# Designing a nanobody against ribosomal protein uL29

The target is large ribosomal subunit protein uL29 from Planctomycetota: MKARELREMSTEQLEALLRETSEALFRLRIQKQTERLASPMEPRMKRRLIARIKTILNERARAEAQKQGA

The starting nanobody, numbered sequentially along its chain, is: EVQLQESGGGLVQAGGSLRLSCAASGRTSSIEATGWFRQAPGKEREFVAEIEWSLGFTYYADSVKGRFTISRDNAKNTVYLQMNSLKPEDTAVYYCAANDIESLEYDYWGQGTQVTVSS

Structure prediction before any mutation:
């Protein structure tokens, strides 16, 4: 999912996606422990998605703090 | 290098409680998740619980949901497993394990701590 698409989502939607993506990574870790993964690219893409979501959420938190601290 | 050290195992009566600790040292900033596995004699090692380090999300095997709670103390680089309502079926060697953020493998393992639940 691209950064533009993520920035159109609400904070609540981003938080839900963050949890879902983290759970997907957890399942890949367990799958790797018990069997080999079919695609090594999948966890890298999920980690990248998490990083992008965290960046957007941090930007929103800073913007809200500036409005309240002004 | 990351080193993991378990503690808190022992002998306990059915229905009792124990708290396991897993202290991490070394390059702990490379850890993505830390969790617990267990292995009973003659059985395969099985997943018990895990906490994701950055986000704090927790995951549990169905057999321990509602009885076990995993938590972390970031300042001490330590993960805890609170085990309540213990059953003889929980008897096993409990291993702390952690994965590197650049890997999906549980690259780091402790030596294990014995938990024995008597009926």
């Amino acid at each position: 999912m691209k950064a533009r698409e993520l920035r159109e989502m609400s904070t609540e939607q981003l938080e839900a996606l963050l949890r879902e993506t983290s759970e997907a990574l957890f399942r890949l870790r367990i799958q790797k422990q018990t069997e080999r993964l079919a695609s090594p690219m999948e966890p890298r893409m999920k980690r990248r998605l998490i990083a992008r979501i965290k960046t957007i959420l941090n930007e929103r938190a800073r913007a809200e703090a500036q409005k309240q601290g002004a | 290098e990351v080193q993991l050290q378990e503690s808190g195992g022992g002998l306990v009566q059915a229905g009792g409680s124990l708290r396991l600790s897993c202290a991490a040292s070394g390059r702990t900033s490379s850890i993505e998740a830390t969790g617990w596995f267990r292995q009973a004699p003659g059985k395969e090692r099985e997943f018990v619980a895990e906490i994701e380090w950055s986000l704090g999300f927790t995951y549990y095997a169905d057999s321990v949901k509602g009885r076990f709670t995993i938590s972390r103390d970031n300042a001490k680089n330590t993960v805890y497993l609170q085990m309540n309502s213990l059953k003889p079926e929980d008897t096993a060697v409990y291993y702390c394990a952690a994965n590197d953020i650049e890997s999906l493998e549980y690259d780091y393992w402790g030596q294990g701590t014995q938990v024995t639940v008597s009926s």

All structures and effects described here are model predictions, and none has been checked by experiment.

1. What do Tyr59→Trp in the nanobody's CDR2 and Ser103→Thr in CDR3 do? The starting design has no reliable placement on the target, so neither original residue has identifiable contacts. Predicted binding is essentially unchanged. The mutant also lacks a dependable pose, and the starting design remains the running best.

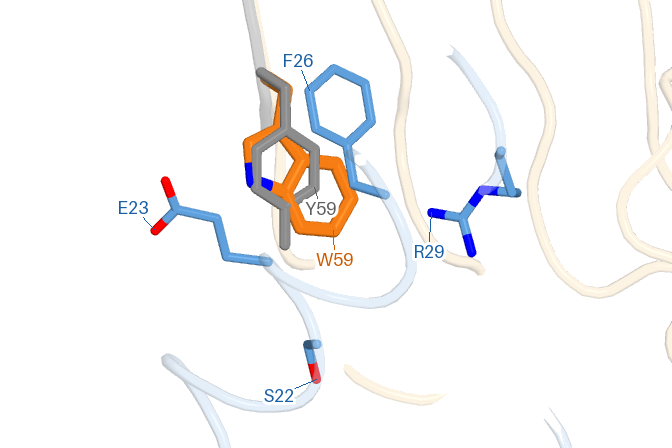
Tyr59→Trp is shown with target Ser22, Glu23, Phe26 and Arg29, with the old side chain gray, the new one orange and target residues blue. Here and below, any dashes link polar atoms that lie close in one sampled model; the discussion ignores those that don't recur across predictions.

2. How about Phe57→Tyr in CDR2, with Leu104→Thr and Glu105→Gln in CDR3? Again there are no established contacts to start from. The combination is predicted to strengthen binding and becomes the running best. A pose emerges: Tyr57 rests on the target's helical Arg19 and Ser22, Thr104 meets target Arg29 and Pro43 and hydrogen-bonds to Arg47, and Gln105 lies against target loop residue Lys32. The added hydroxyls may suit this polar surface, though no single replacement can be credited.

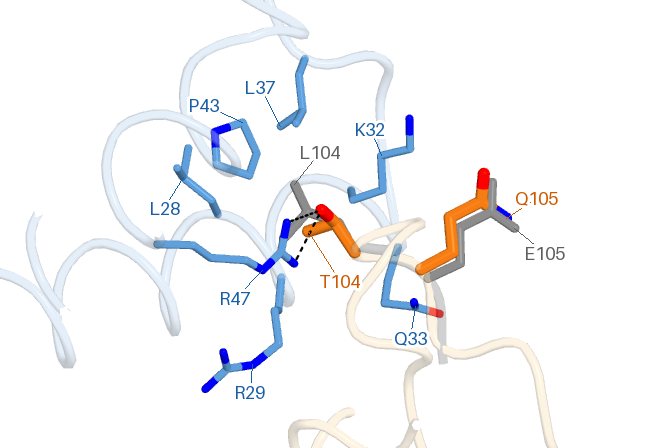
Leu104→Thr and Glu105→Gln are shown with target Arg29, Lys32, Pro43 and Arg47.

3. What follows from Glu50→Asn and Tyr57→Leu in CDR2? Glu50 touches target Phe26 and forms a salt bridge with Arg29, while Tyr57 covers target Arg19 and Ser22. By the model, this mutant is far less likely to bind. It has no reliable pose, plausibly because a charge pair and a broad aromatic contact disappear together.

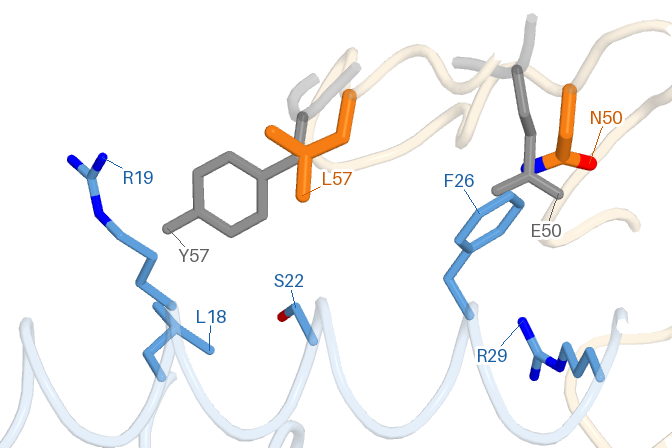
Tyr57→Leu and Glu50→Asn are shown with target Arg19, Ser22, Phe26 and Arg29.

4. What happens with Leu55→Ile and Tyr59→Trp in CDR2? Leu55 sits against target Leu18 and Lys54, and Tyr59 against target Glu23 and Phe26. The pair is predicted to strengthen binding, giving a new running best. Ile55 keeps the same partners, while Trp59 also reaches target Ser22. Binder Asn99 and Tyr106 now meet target Arg29, although Gln105 and Tyr106 give up packing on target Lys32 and Gln33. The larger indole may cover the helix better, a benefit perhaps unavailable in mutant 1, which had no settled pose.

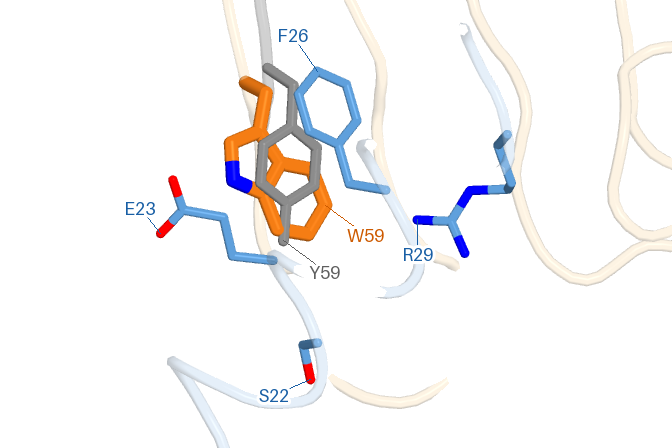
Tyr59→Trp is shown with target Ser22, Glu23, Phe26 and Arg29.

5. How does the nanobody respond to Glu32→Ile in CDR1 and Ser54→Trp in CDR2? Glu32 makes salt bridges with target Arg29 and Arg47, and Ser54 hydrogen-bonds to target Lys54. These replacements are predicted to weaken binding greatly. No dependable pose remains. Isoleucine cannot balance the arginines' charge, and tryptophan may be too bulky for the serine's place.

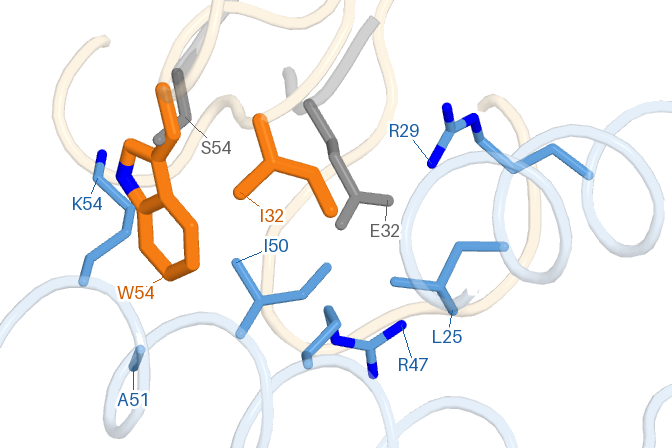
Ser54→Trp and Glu32→Ile are shown with target Arg29, Arg47 and Lys54.

6. What about Trp59→Tyr with Asn99→Asp in CDR3? Trp59 spans target Ser22, Glu23 and Phe26, and Asn99 touches target Arg29. The model makes this mutant much less likely to bind and cannot place it reliably. Tyrosine offers less surface, and a new acid may be unwelcome where binder Glu32 and Glu50 already pair with that arginine.

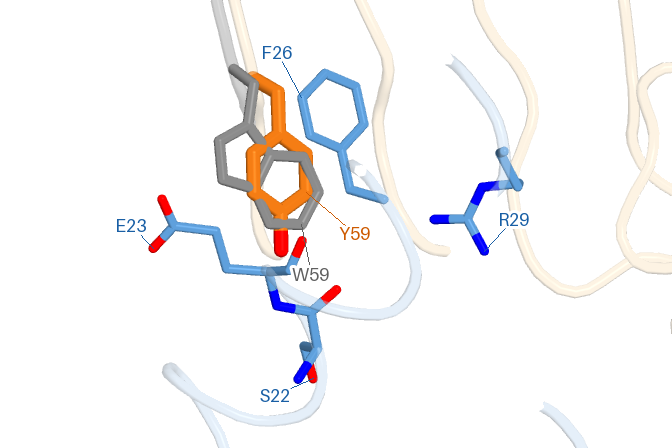
Trp59→Tyr is shown with target Ser22, Glu23, Phe26 and Arg29.

7. What comes of Tyr57→His with Ile101→Trp in CDR3? Tyr57 lies across target Leu18, Arg19 and Ser22, while Ile101 leans on target Arg47 and hydrogen-bonds to it through the backbone. Binding is predicted to weaken sharply. His57 keeps all three partners, and Trp101 keeps the hydrogen bond but loses the packing. A smaller ring at 57 and an oversized one at 101 could both fit poorly.

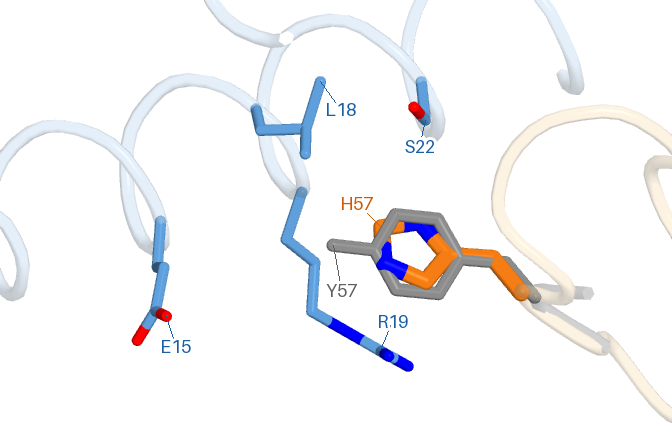
Tyr57→His is shown with target Glu15, Leu18, Arg19 and Ser22.

8. How do Thr104→Ile and Gln105→Ser fare? Thr104 nestles among target Leu28, Arg29 and Pro43, whereas Gln105 only grazes the region from Leu28 to Gln33. This mutant is less likely to bind, by the model. Ile104 shifts to target Lys32 and Pro40. Ser105 touches target Lys32 and hydrogen-bonds to Gln33 and the Arg29 backbone, and binder Tyr106 gains target Ile30. These additions apparently fail to make up for position 104 leaving its niche.

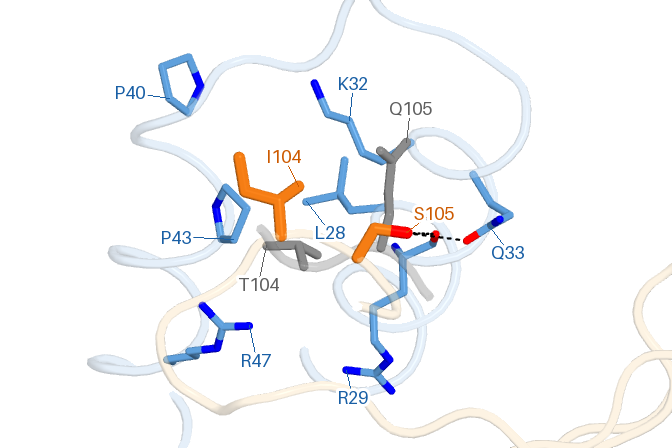
Thr104→Ile and Gln105→Ser are shown with target Leu28, Arg29, Lys32, Gln33, Pro40 and Pro43.

9. What is the effect of Ala33→Pro in CDR1, Tyr57→Arg and Ile101→Val? On the target, Ala33 touches Arg29, Tyr57 covers Leu18, Arg19 and Ser22, and Ile101 holds Arg47. The trio is predicted to weaken binding severely, and the pose becomes uncertain. Proline may distort CDR1, arginine may be repelled by target Arg19, and valine has less reach.

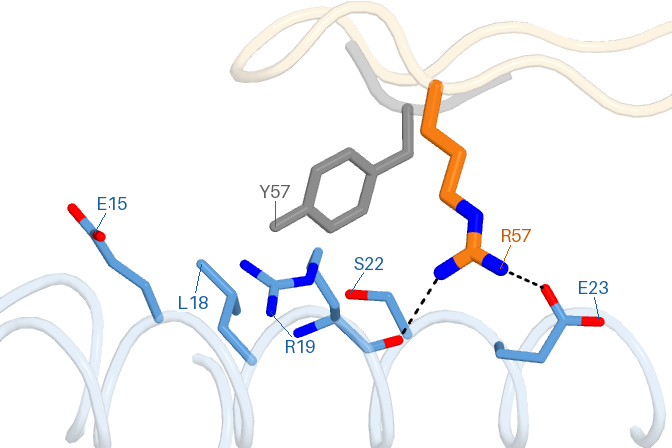
Tyr57→Arg is shown with target Leu18, Arg19, Ser22 and Glu23.

10. What do Ser103→Thr and Asp107→Lys in CDR3 bring? Ser103 just brushes target Arg36, and Asp107 has no persistent target partner. By the model, the mutant is more likely to bind, and it becomes the running best. Neither new residue makes steady contact, although binder Tyr106 now reaches target Ile30. The direct contacts do not explain the gain, which may reflect a change in loop shape.

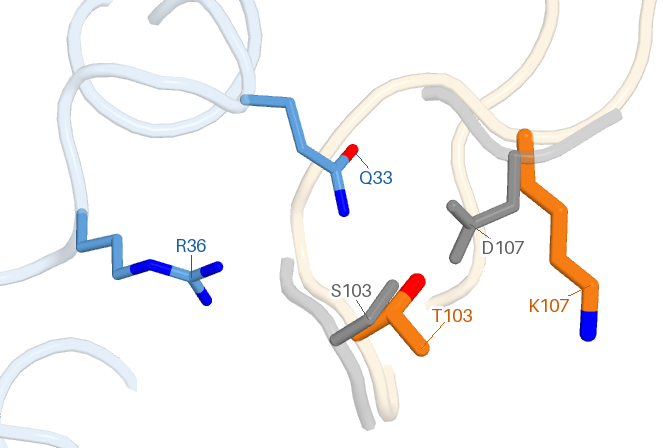
Ser103→Thr and Asp107→Lys are shown with target Gln33 and Arg36.

11. What about Ile31→Thr in CDR1 with Ile101→Leu? Ile31 has no lasting target contact, while Ile101 packs and hydrogen-bonds with target Arg47. The mutant is about as likely to bind, by the model, so the running best stands. Thr31 stays free, Leu101 keeps the packing but not the hydrogen bond, and binder Ser54 gains a backbone hydrogen bond to target Lys54. A similarly sized aliphatic residue seems acceptable at 101.

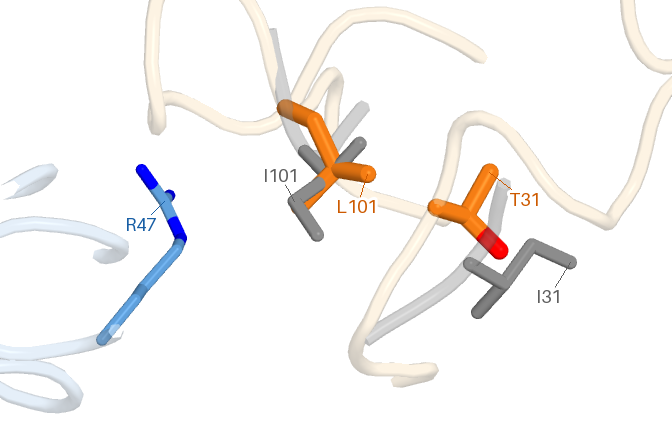
Ile101→Leu and Ile31→Thr are shown with target Arg47.

12. What happens with Glu32→Asn, Tyr57→Gly and Trp59→Phe? Glu32 bridges target Arg29 and Arg47, and the two rings cover the target helix between Leu18 and Phe26. These replacements are predicted to weaken binding drastically. The model finds no convincing pose, probably because both salt bridges and much of the aromatic surface are removed.

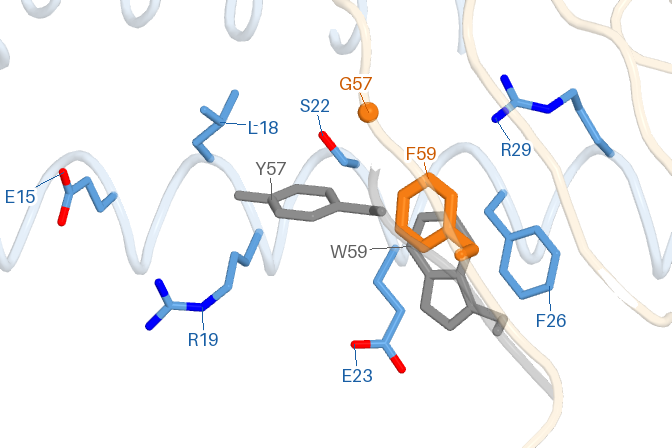
Trp59→Phe and Tyr57→Gly are shown with target Leu18, Arg19, Ser22, Glu23 and Phe26.

13. How do Glu50→Val, Trp59→Arg and Gln105→Leu play out? Glu50 pairs with target Arg29 and shares target Phe26 with Trp59, while Gln105 hydrogen-bonds to the target backbone at Gln31 and Lys32. Binding becomes far less likely, by the model, with no reliable placement. Valine and leucine cannot make those polar bonds, and arginine is probably a poor substitute for the flat indole.

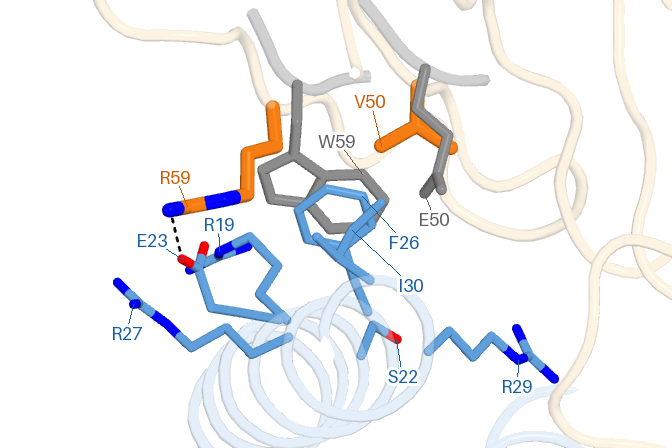
Trp59→Arg and Glu50→Val are shown with target Ser22, Glu23, Phe26 and Arg29.

14. What results from Trp59→Tyr with Ile101→Ser? Trp59 contacts target Ser22, Glu23 and Phe26, and Ile101 rests on target Arg47. The pair is predicted to weaken binding. Tyr59 no longer reaches Ser22, and Ser101 retains only the backbone hydrogen bond, so reduced packing is the likely cost. Mutant 6 shares Tyr59 and falls further, which hints that its Asp99 carries a penalty.

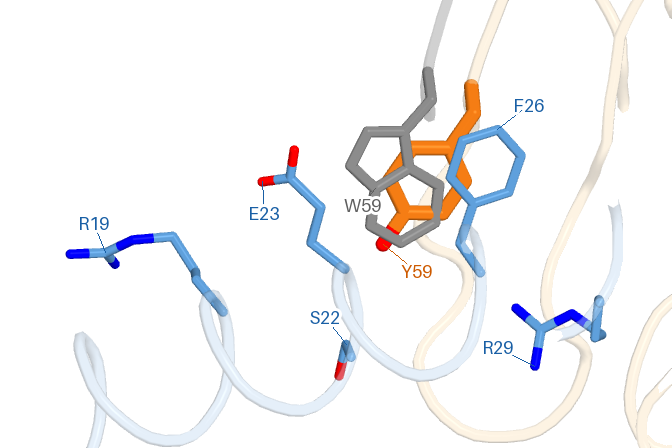
Trp59→Tyr is shown with target Ser22, Glu23 and Phe26.

15. What do Glu32→Gln and Ile101→Phe change? Both original residues engage target Arg47, and Glu32 also pairs with target Arg29. This mutant is much less likely to bind, by the model. Gln32 merely skims Arg47, and Phe101 keeps only the backbone hydrogen bond. Binder Glu50 gains packing on Arg29, but Thr104 loses its bond to Arg47 and Tyr106 leaves target Ile30. Since glutamine nearly matches glutamate in shape, charge probably matters at 32, though the phenylalanine may share the blame.

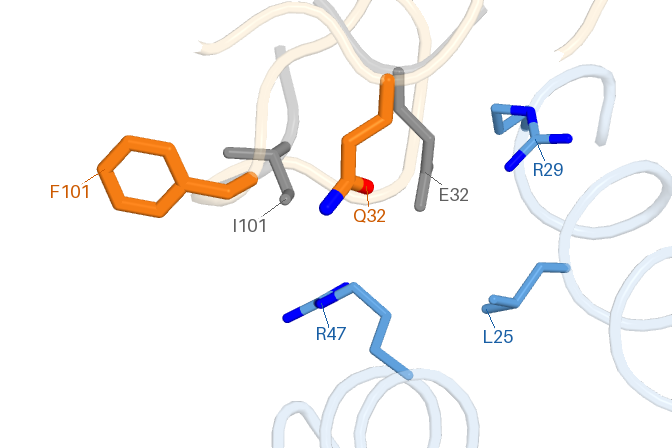
Glu32→Gln and Ile101→Phe are shown with target Leu25, Arg29 and Arg47.

16. What about Ile55→Tyr and Thr58→Gly in CDR2, with Tyr106→Phe in CDR3? On the target, Ile55 meets Leu18 and Lys54, Thr58 has no regular partner, and Tyr106 meets Arg29 and Ile30. The set is predicted to weaken binding greatly. Tyr55 keeps the same partners, Gly58 grazes target Arg19, and Phe106 trades Ile30 for Gln33. Binder framework residue Glu44 loses its salt bridge to target Lys32, and Thr104 leaves target Leu28. Gln105 packs against Lys32 but loses its bond to the target's Gln31 backbone. Such scattered changes suggest a less favorable seating.

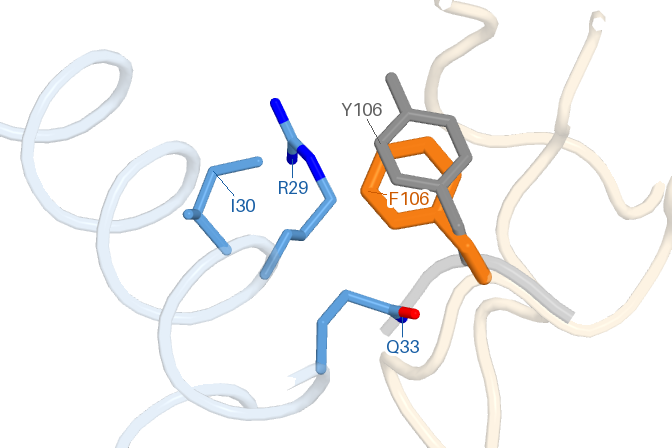
Tyr106→Phe is shown with target Arg29, Ile30 and Gln33.

17. How do Glu32→Arg, Thr58→Tyr and Asn99→Trp fare? Glu32 pairs with target Arg29 and Arg47, Thr58 makes no steady contact, and Asn99 adjoins Arg29. The model finds this mutant far less likely to bind and gives it no dependable pose. A positive charge facing two arginines is probably repelled, and tryptophan may crowd the same site.

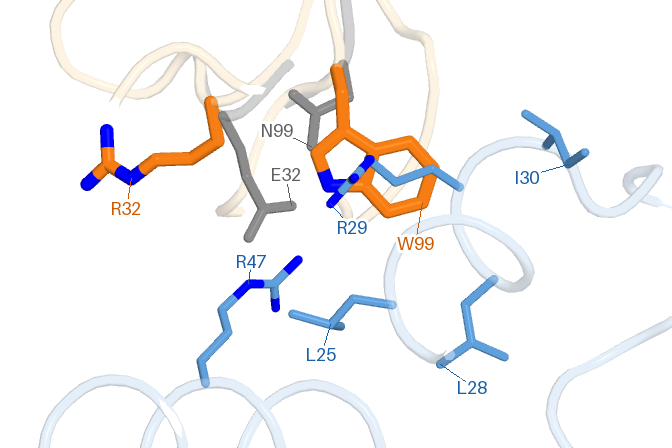
Glu32→Arg and Asn99→Trp are overlaid on the earlier design's pose, with target Leu25, Arg29 and Arg47.

18. What follows from Glu52→Asp in CDR2, Trp59→Lys and Thr104→Gln? On the target, Glu52 lightly touches Arg29, Trp59 covers Ser22, Glu23 and Phe26, and Thr104 fits among Leu28, Arg29 and Pro43 while bonding to Arg47. Binding is predicted to weaken sharply. Asp52 makes no steady contact, and Lys59 forms a salt bridge with Glu23 and keeps Phe26 but loses Ser22. Gln104 adds target Leu25 and switches its hydrogen bond to Arg29, while binder framework residue Phe47 loses target Ile30. An exposed salt bridge may be poor compensation for lost aromatic packing.

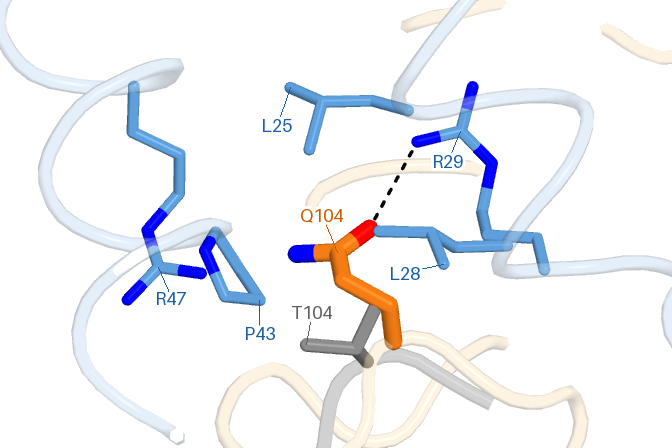
Thr104→Gln is shown with target Leu25, Leu28, Arg29, Pro43 and Arg47.

The overall best is mutant 10, which carries Leu55→Ile, Phe57→Tyr, Tyr59→Trp, Ser103→Thr, Leu104→Thr, Glu105→Gln and Asp107→Lys. By the model, it is far more likely to bind than the starting design, although its interface is predicted with only moderate confidence.

Its sequence is: EVQLQESGGGLVQAGGSLRLSCAASGRTSSIEATGWFRQAPGKEREFVAEIEWSIGYTWYADSVKGRFTISRDNAKNTVYLQMNSLKPEDTAVYYCAANDIETTQYKYWGQGTQVTVSS

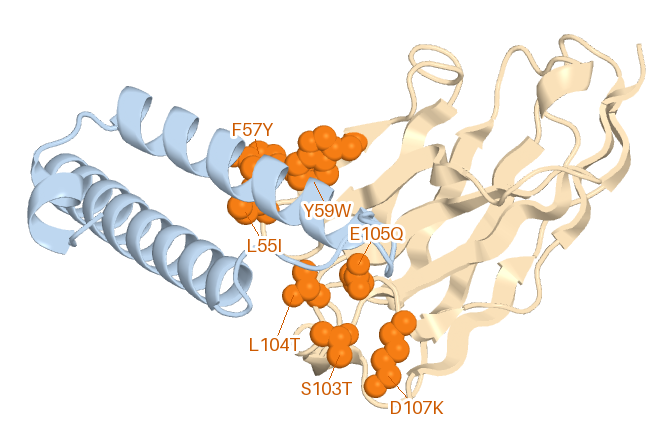
The final complex is shown with the target pale blue, the binder pale orange and the side chains that differ from the start as orange spheres.

What does this target want from a binder? Every mutant combines replacements, so preferences at single positions are inferences. The predictions favor acids at binder positions 32 and 50 to pair with target Arg29, with Glu32 also reaching Arg47. Along the target helix from Leu18 to Phe26, they favor an aliphatic residue at 55, tyrosine at 57 and tryptophan at 59, with a small serine at 54 to bond to target Lys54.

In CDR3, the predictions favor neutral Asn99, isoleucine or leucine at 101 against target Arg47, and compact, polar Thr104 beside target Leu28, Arg29 and Pro43. Gln105 bonds to the target's loop backbone, Tyr106 covers target Arg29 and Ile30, and the framework contributes through Glu44 and Phe47. Thr103 and Lys107 are favored together despite lacking steady contacts.

The predictions argue against neutralizing the acids at 32 and 50, giving up the large rings at 57 and 59, placing positive charge opposite the target's arginines, or putting bulky aromatics at 54, 55, 99 and 101.